# Antibody mutations against a bacterial SAM hydroxide adenosyltransferase

The target is a bacterial SAM hydroxide adenosyltransferase, possibly just one domain of the enzyme.

Target sequence: VVELTYQKAKATKGEVKGNIPILDIQYGNVWSNISDELLNQAGIKLNDTLCVTISEGSQQKYAGKMPYVASFGDVPEGQPMVYLNSLLNVSVALNMDNFAQKHQVASGADWNIDVKKCTK

Starting antibody Fv: VH: QVQLQQPGAELVKPGTSMKLSCKASGYLLDTDHFHWVKQRPGQGLEWIGMILTNGVILKYNENFKSKATLTVDKSSSTAYMQFSSLTSEDSAVYYCVRVIEVYRGSFQIEEYWGQGTTLTVSS VL: DIVLTQSPASLAVSLGQRATISCRASESLLYAGNNYLHWYQQKPGQPPKLLIFRASTLDSGIPVRFSGSGSRTDFTLTINPVEADDVATYYCHQTRSDPHTFGSGTKLEIK

Predicted complex (target, then binder):
Amino acid sequence: VVELTYQKAKATKGEVKGNIPILDIQYGNVWSNISDELLNQAGIKLNDTLCVTISEGSQQKYAGKMPYVASFGDVPEGQPMVYLNSLLNVSVALNMDNFAQKHQVASGADWNIDVKKCTK
Amino acid sequence: QVQLQQPGAELVKPGTSMKLSCKASGYLLDTDHFHWVKQRPGQGLEWIGMILTNGVILKYNENFKSKATLTVDKSSSTAYMQFSSLTSEDSAVYYCVRVIEVYRGSFQIEEYWGQGTTLTVSS
Amino acid sequence: DIVLTQSPASLAVSLGQRATISCRASESLLYAGNNYLHWYQQKPGQPPKLLIFRASTLDSGIPVRFSGSGSRTDFTLTINPVEADDVATYYCHQTRSDPHTFGSGTKLEIK
Repeated sequence: VVELTYQKAKATKGEVKGNIPILDIQYGNVWSNISDELLNQAGIKLNDTLCVTISEGSQQKYAGKMPYVASFGDVPEGQPMVYLNSLLNVSVALNMDNFAQKHQVASGADWNIDVKKCTK
Repeated sequence: QVQLQQPGAELVKPGTSMKLSCKASGYLLDTDHFHWVKQRPGQGLEWIGMILTNGVILKYNENFKSKATLTVDKSSSTAYMQFSSLTSEDSAVYYCVRVIEVYRGSFQIEEYWGQGTTLTVSS
Repeated sequence: DIVLTQSPASLAVSLGQRATISCRASESLLYAGNNYLHWYQQKPGQPPKLLIFRASTLDSGIPVRFSGSGSRTDFTLTINPVEADDVATYYCHQTRSDPHTFGSGTKLEIK
């Protein structure tokens, strides 16, 4: 049995950072350990355009912009989004596509996610 | 069709420890999560906590944190709730609930309830 | 903890009429465009059964005579028309905040 140690997610003004403990493999959705309360602490609100960076250790695997949405239907097919999963944790997906497969994102203690309000 | 199987009744003595089982049909996805709910006779429902199938995320109602321990054995598709030191206040029906996120053109939740285990703690 | 206050505690309604059940939350359940309030039906000897997800979305297989409305702190479950099969206790349930909590229930009877 491998024991995984995850870093505690944290918020600063306009930014939340955490890990990716698990993927929803059926759909390729990325589930973070960043709670909705951390989004509140960071002042991140629904419909903000967010800049998302995903790394394995120090190696960046993804960087891009996406909206924070209430519903998958709020973005066009194939476009990325930040949403809250059933645990009310920050999650990333493509509408009608597989984000994790497309961007070669996995889960584990070495996988990090940084979500911040885009400047300008 | 039955998705979750719980024992119908358990009779135990005060001061014992006990593990209630909740066996799911089929195999579990790591993102499936299990909740446990207590219902005393003639009373409402209390949420005990939840556990993700892979055990990485685990949440307890503070009122149950010293009483209950949640685990999942993925190889047997079985969620467990173990009680420490039972008292008569623990006599209740206990439901397990399996929650699955699905995306059929939109975000949806499939939610499956066991039939409940009636636990009686009596000397 | 978020307290859910249901009213009435019991309700007797004639077949074919409308039943209205209220749930009030001690804090807003609206977050990020969704209301985290759900409605359940429970018949004696059975587990609760989900009727309405996130205030207004009918769960798969639930008859359209069930509907949910409301936002933030005030929510309503409507059964119209009431049928004999609807005799049960109804609970509202919030998943906005830990611990998740339930209302005290509303018992529906046919008069």

The site combines strands bearing target I22, D24, W31 and L88, loops bearing Y27, S86 and L87, and the helical residues D36 and F72. Numbering runs sequentially along each chain, without an antibody numbering scheme. Antibody residues are labelled heavy-chain or light-chain.

All structures and binding effects here are model predictions, and experiments might show something different. Each mutant is compared with the working design, the best so far.

## Heavy-chain L52→Y + E101→Y + G105→A

Heavy-chain L52, in CDR-H2, rests against target L87. In CDR-H3, heavy-chain E101 hydrogen-bonds to target S86 and lies against W31 and N85, close to the like-charged D24, while heavy-chain G105 grazes target M96.

Computed binding goes down sharply, and the mutant is dropped. No reliable bound arrangement emerges. Two new aromatic rings may crowd the site, but no single mutation can be blamed.

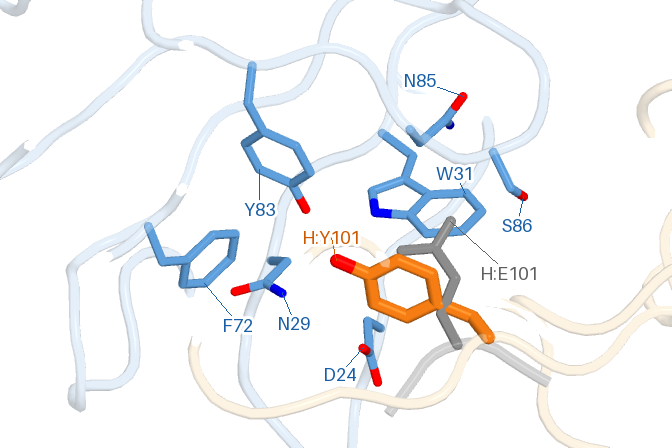
Heavy-chain E101→Y with target D24, W31, N85 and S86; in close-ups the old side chain is gray, the new one orange and target residues blue. Throughout, dashed lines are the polar contacts of just the one model drawn; the text follows the consensus of the predictions, so the two can differ.

## Heavy-chain D30→L + light-chain A32→V

Heavy-chain D30, in CDR-H1, touches target I22. Light-chain A32, in CDR-L1, only brushes target L46, Y68, A70 and L84.

Computed binding holds level, so the starting design stays. The leucine keeps the I22 contact, and the valine sits more firmly against target L46, Y68 and L84. Neighboring light-chain Y31 loses its packing with target N40 and L84, which may cancel any gain.

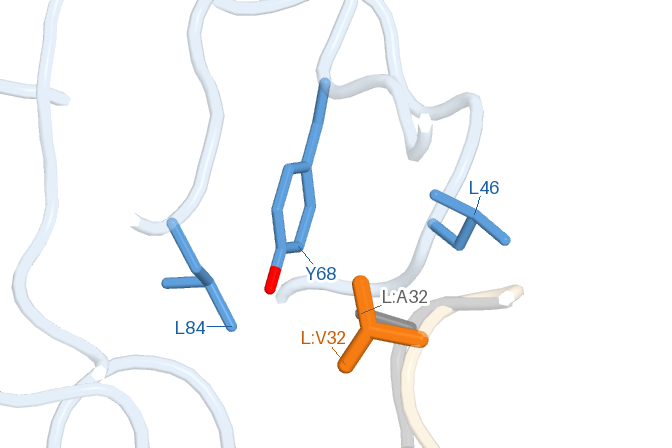
Light-chain A32→V with target L46, Y68 and L84.

## Heavy-chain S106→G

Heavy-chain S106, in CDR-H3, makes no consistent contact with the target.

Computed binding is essentially unchanged, and the mutation is not kept. The glycine just grazes target F72, so the serine side chain seems to contribute little.

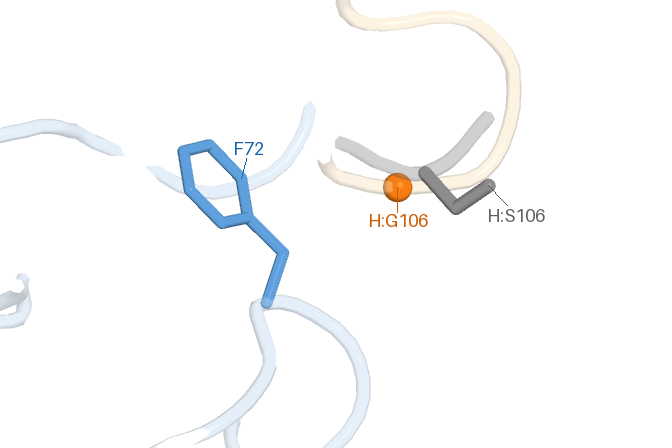
Heavy-chain S106→G with target F72.

## Heavy-chain Y103→R

Heavy-chain Y103, in CDR-H3, lies against target Y27 and F72. Its backbone hydrogen-bonds to target Y27, and it also bonds to Y83.

The swap leaves computed binding about where it was, and tyrosine stays. Arginine preserves the packing and the backbone bond, trading target Y83 for a bond to the L94 backbone. Its long chain and flat, polar tip can plausibly do both of tyrosine's jobs.

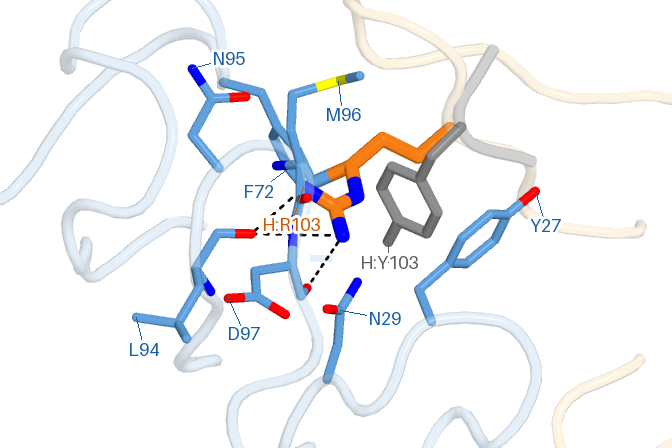
Heavy-chain Y103→R with target Y27, F72 and L94.

## Heavy-chain E101→K + Y103→F + light-chain N34→W

Heavy-chain E101 bonds to target S86, heavy-chain Y103 meets target Y27, F72 and Y83, and light-chain N34, in CDR-L1, lightly touches target A70.

Computed binding goes far down, and the mutant is discarded. The complex cannot be placed with confidence, so contacts offer no explanation. Lysine might seem to suit the acidic target D24, but the carboxylate and the tyrosine hydroxyl are both lost as a bulky tryptophan arrives.

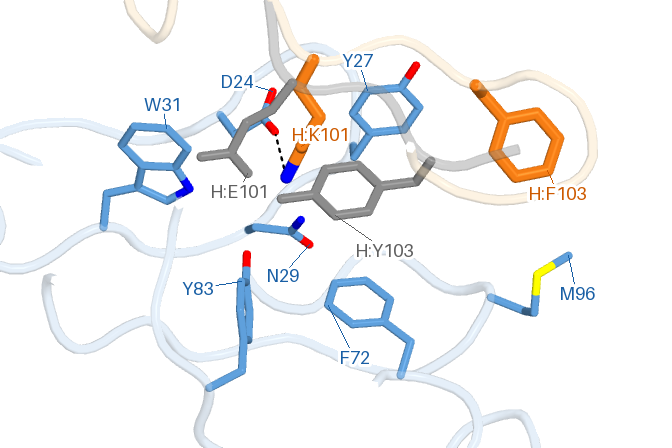
Heavy-chain E101→K + Y103→F with target D24, Y27, W31, F72 and Y83.

## Heavy-chain Y103→L + light-chain Y36→L + R96→L

Heavy-chain Y103 spans target Y27 and F72. Light-chain Y36, in CDR-L1, contacts target L88, and light-chain R96, in CDR-L3, forms a salt bridge with target D36.

The three leucines send computed binding steeply down and are rejected. Heavy-chain L103 keeps only its packing with target Y27. Light-chain L36 still meets target L88, while light-chain L96 merely skims it. Losing the salt bridge and hydrogen bonds together probably accounts for the fall.

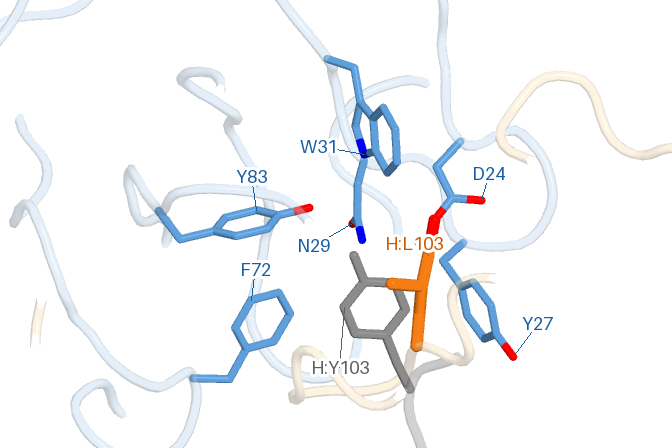
Heavy-chain Y103→L with target Y27, F72 and Y83.

## Heavy-chain L29→K + I57→D

Heavy-chain L29, in CDR-H1, leans on target Q26, and heavy-chain I57, in CDR-H2, on target L87.

Computed binding goes up, and this mutant becomes the working design. The lysine forms a salt bridge with target D24, while the aspartate has only glancing contact with target L87 and N89. Heavy-chain Y103 also gains a bond to the target M96 backbone. Pairing the D24 charge is the likeliest benefit, though neither mutation is tested alone.

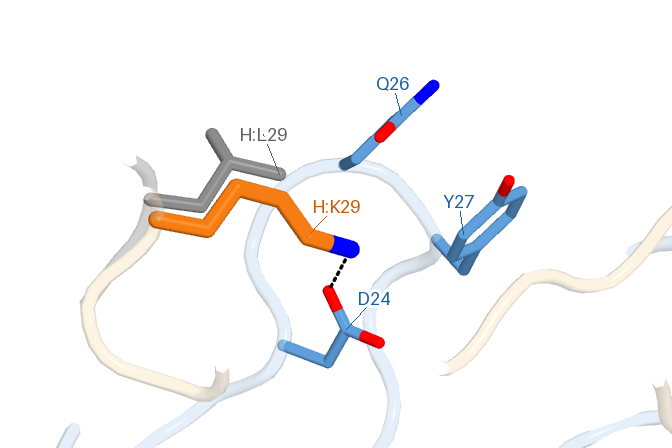
Heavy-chain L29→K with target D24, Q26 and Y27.

## Heavy-chain T31→L

Heavy-chain T31, in CDR-H1, nestles among target I22, D24 and W31.

This one mutation takes computed binding down a long way, so threonine stays. Leucine keeps those neighbors and adds target L23, but the heavy-chain K29 salt bridge and the heavy-chain Y103 backbone bond to target Y27 both disappear. The larger side chain probably pushes the surrounding loops out of position.

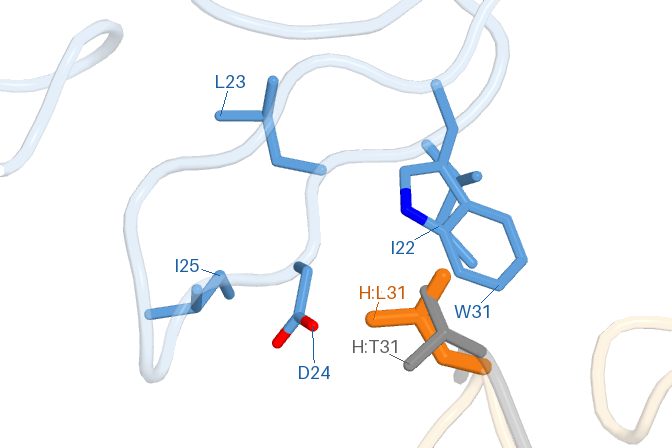
Heavy-chain T31→L with target I22, L23, D24 and W31.

## Heavy-chain Y103→R with K29 and D57 in place

In the working design, heavy-chain Y103 now touches target Y27, F72, N95 and M96, hydrogen-bonding to all but F72.

Here computed binding goes up, and arginine is carried forward. It retains the packing and the backbone bond, and adds bonds to target N29 and the Y27 backbone. Heavy-chain Q108 gains a bond to the target L84 backbone, while heavy-chain F107 loses contacts. The same mutation was neutral earlier, so its value appears to depend on how the surrounding design seats CDR-H3.

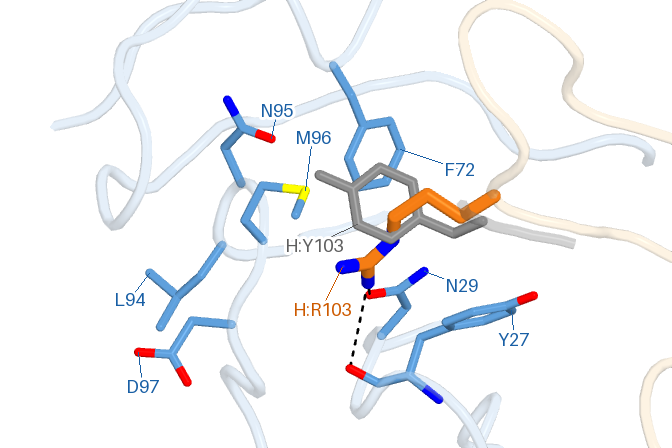
Heavy-chain Y103→R with target Y27, N29, F72, N95 and M96.

## Heavy-chain D57→V + light-chain Y31→L + D98→R

Heavy-chain D57 skims target L87 and N89. Light-chain Y31, in CDR-L1, lies against target D36, N40 and L84, hydrogen-bonding to the first two. Light-chain D98, in CDR-L3, has no lasting target contact.

Up goes computed binding, and all three mutations join the working design. The valine restores packing with target L87, the leucine meets D36, L84 and L88, and the arginine grazes L87. Better nonpolar cover of the target's leucines may outweigh the lost hydrogen bonds, but the credit cannot be divided.

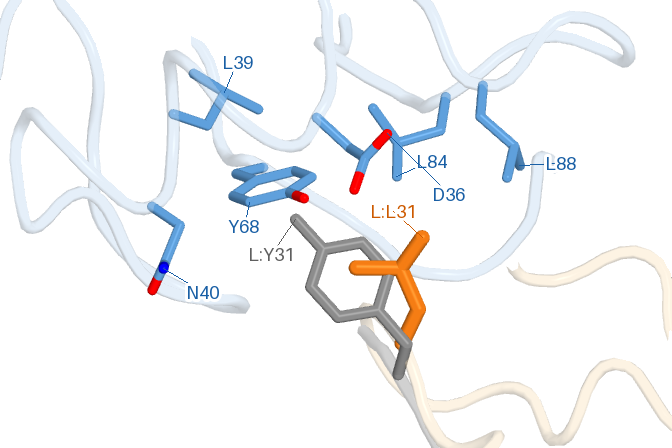
Light-chain Y31→L with target D36, N40, L84 and L88.

## Heavy-chain K29→R + E101→W + light-chain A32→I

Heavy-chain K29 pairs with target D24 and bonds to Q26. Heavy-chain E101 bonds to target S86, and light-chain A32 touches target Y68.

Computed binding goes down heavily, and none is kept. The arginine touches target Q26 but makes no salt bridge. The tryptophan lies against target W31, Y83, N85 and S86 without the hydrogen bonds, and the isoleucine adds L46, A70 and L84. Extra packing apparently cannot replace the polar contacts.

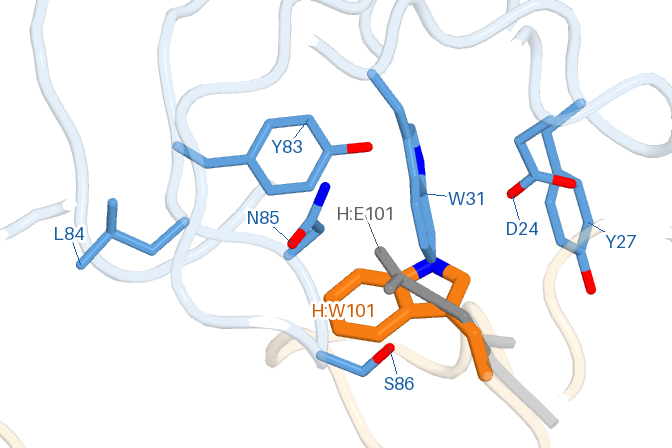
Heavy-chain E101→W with target W31, Y83, N85 and S86.

## Heavy-chain H33→E + L52→S + L58→M

Heavy-chain H33, in CDR-H1, bonds to target S86 and touches L87, as does heavy-chain L52 for the latter. Heavy-chain L58, in CDR-H2, brushes target V1 and E3.

With these, computed binding goes down, leaving the working design unchanged. The glutamate reproduces the histidine's contacts, but the serine leaves target L87 and the methionine finds no regular partner. Heavy-chain E101 also loses one bond to target S86. A weaker hold on that target loop is a likely cause.

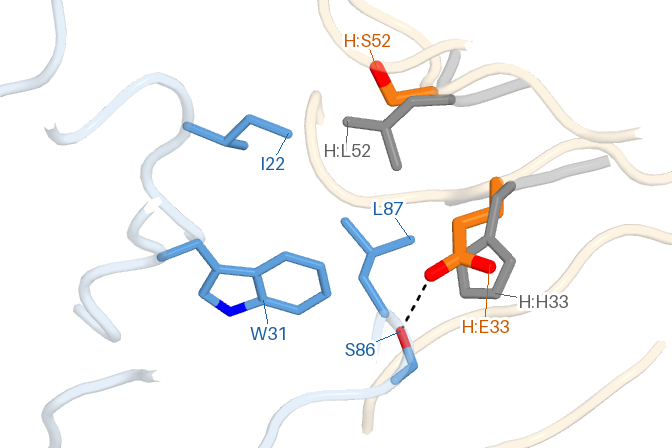
Heavy-chain H33→E + L52→S with target I22, S86 and L87.

## Heavy-chain L52→G + L58→G + light-chain A32→V

Heavy-chain L52 covers target L87, heavy-chain L58 skims target V1 and E3, and light-chain A32 meets target Y68.

The result is a large step down in computed binding, and the mutant is set aside. Neither glycine keeps a contact, and heavy-chain D30 and T31 lose target I22. The valine reaches target L46, Y68 and L84, as in the earlier neutral mutant, so suspicion falls on the glycines, which may loosen CDR-H2.

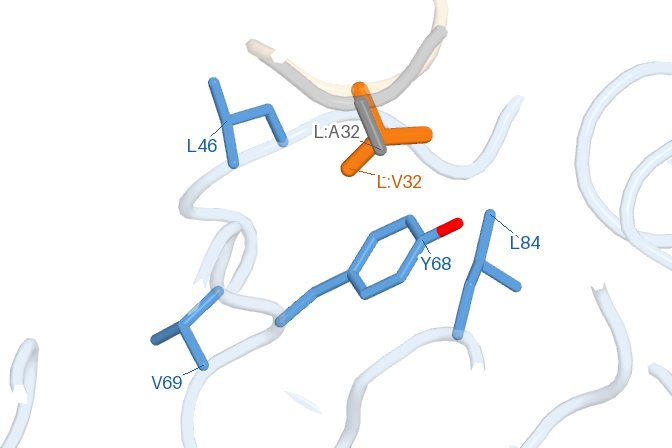
Light-chain A32→V with target L46, Y68 and L84.

## Heavy-chain D30→N + V56→N + L58→Y

Heavy-chain D30 touches target I22. In CDR-H2, heavy-chain V56 grazes target Y6 and P21, and heavy-chain L58 grazes target V1 and E3.

Computed binding hardly moves, so the working design stands. Heavy-chain N30 bonds to the target L23 backbone, and the tyrosine touches target L87 and bonds to N89. Heavy-chain N56 has no regular contact, and heavy-chain T31 loses target I22. Gains and losses seem to balance.

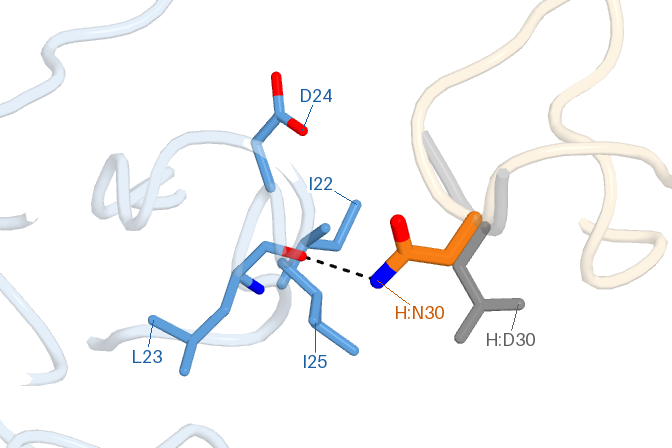
Heavy-chain D30→N with target I22 and L23.

## The final design and what the target favors

The best design carries heavy-chain L29→K + I57→V + Y103→R and light-chain Y31→L + D98→R. Its computed binding is far above the starting design's, and its interface is confidently predicted.

Final sequence: VH: QVQLQQPGAELVKPGTSMKLSCKASGYLKDTDHFHWVKQRPGQGLEWIGMILTNGVVLKYNENFKSKATLTVDKSSSTAYMQFSSLTSEDSAVYYCVRVIEVRRGSFQIEEYWGQGTTLTVSS VL: DIVLTQSPASLAVSLGQRATISCRASESLLLAGNNYLHWYQQKPGQPPKLLIFRASTLDSGIPVRFSGSGSRTDFTLTINPVEADDVATYYCHQTRSRPHTFGSGTKLEIK

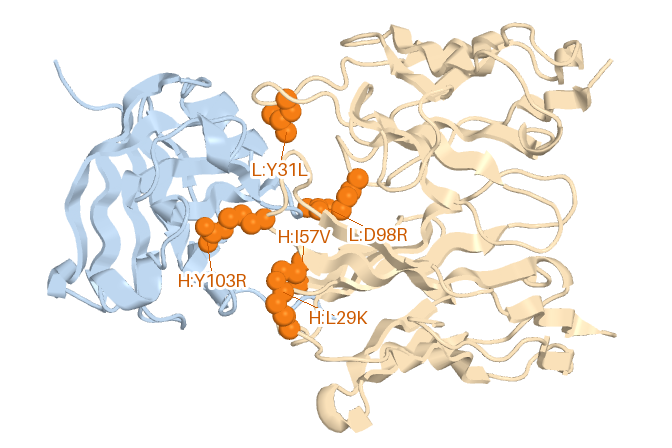
The whole final complex, with the target pale blue, the antibody pale orange and side chains that differ from the start as orange spheres.

The predictions favor positive partners for two target acids: heavy-chain K29 for D24 and light-chain R96 for D36. They favor a small residue at heavy-chain 31, and hydrogen bonds to target S86 from heavy-chain H33 and E101. Heavy-chain 103 suits a long side chain that can both lie against target Y27 and F72 and form hydrogen bonds, with arginine ahead in the later background. Target L84, L87 and L88 suit nonpolar cover from heavy-chain L52 and V57 and light-chain L31 and Y36.

The clearest thing to avoid is leucine's bulk at heavy-chain 31. Every mutant that replaces heavy-chain E101 or L52, or breaks either salt bridge, also loses computed binding, although other changes always accompany these. Heavy-chain 30 and 106 look more tolerant. Added contacts appear to help only when the existing polar anchors to target D24, Y27 and S86 survive.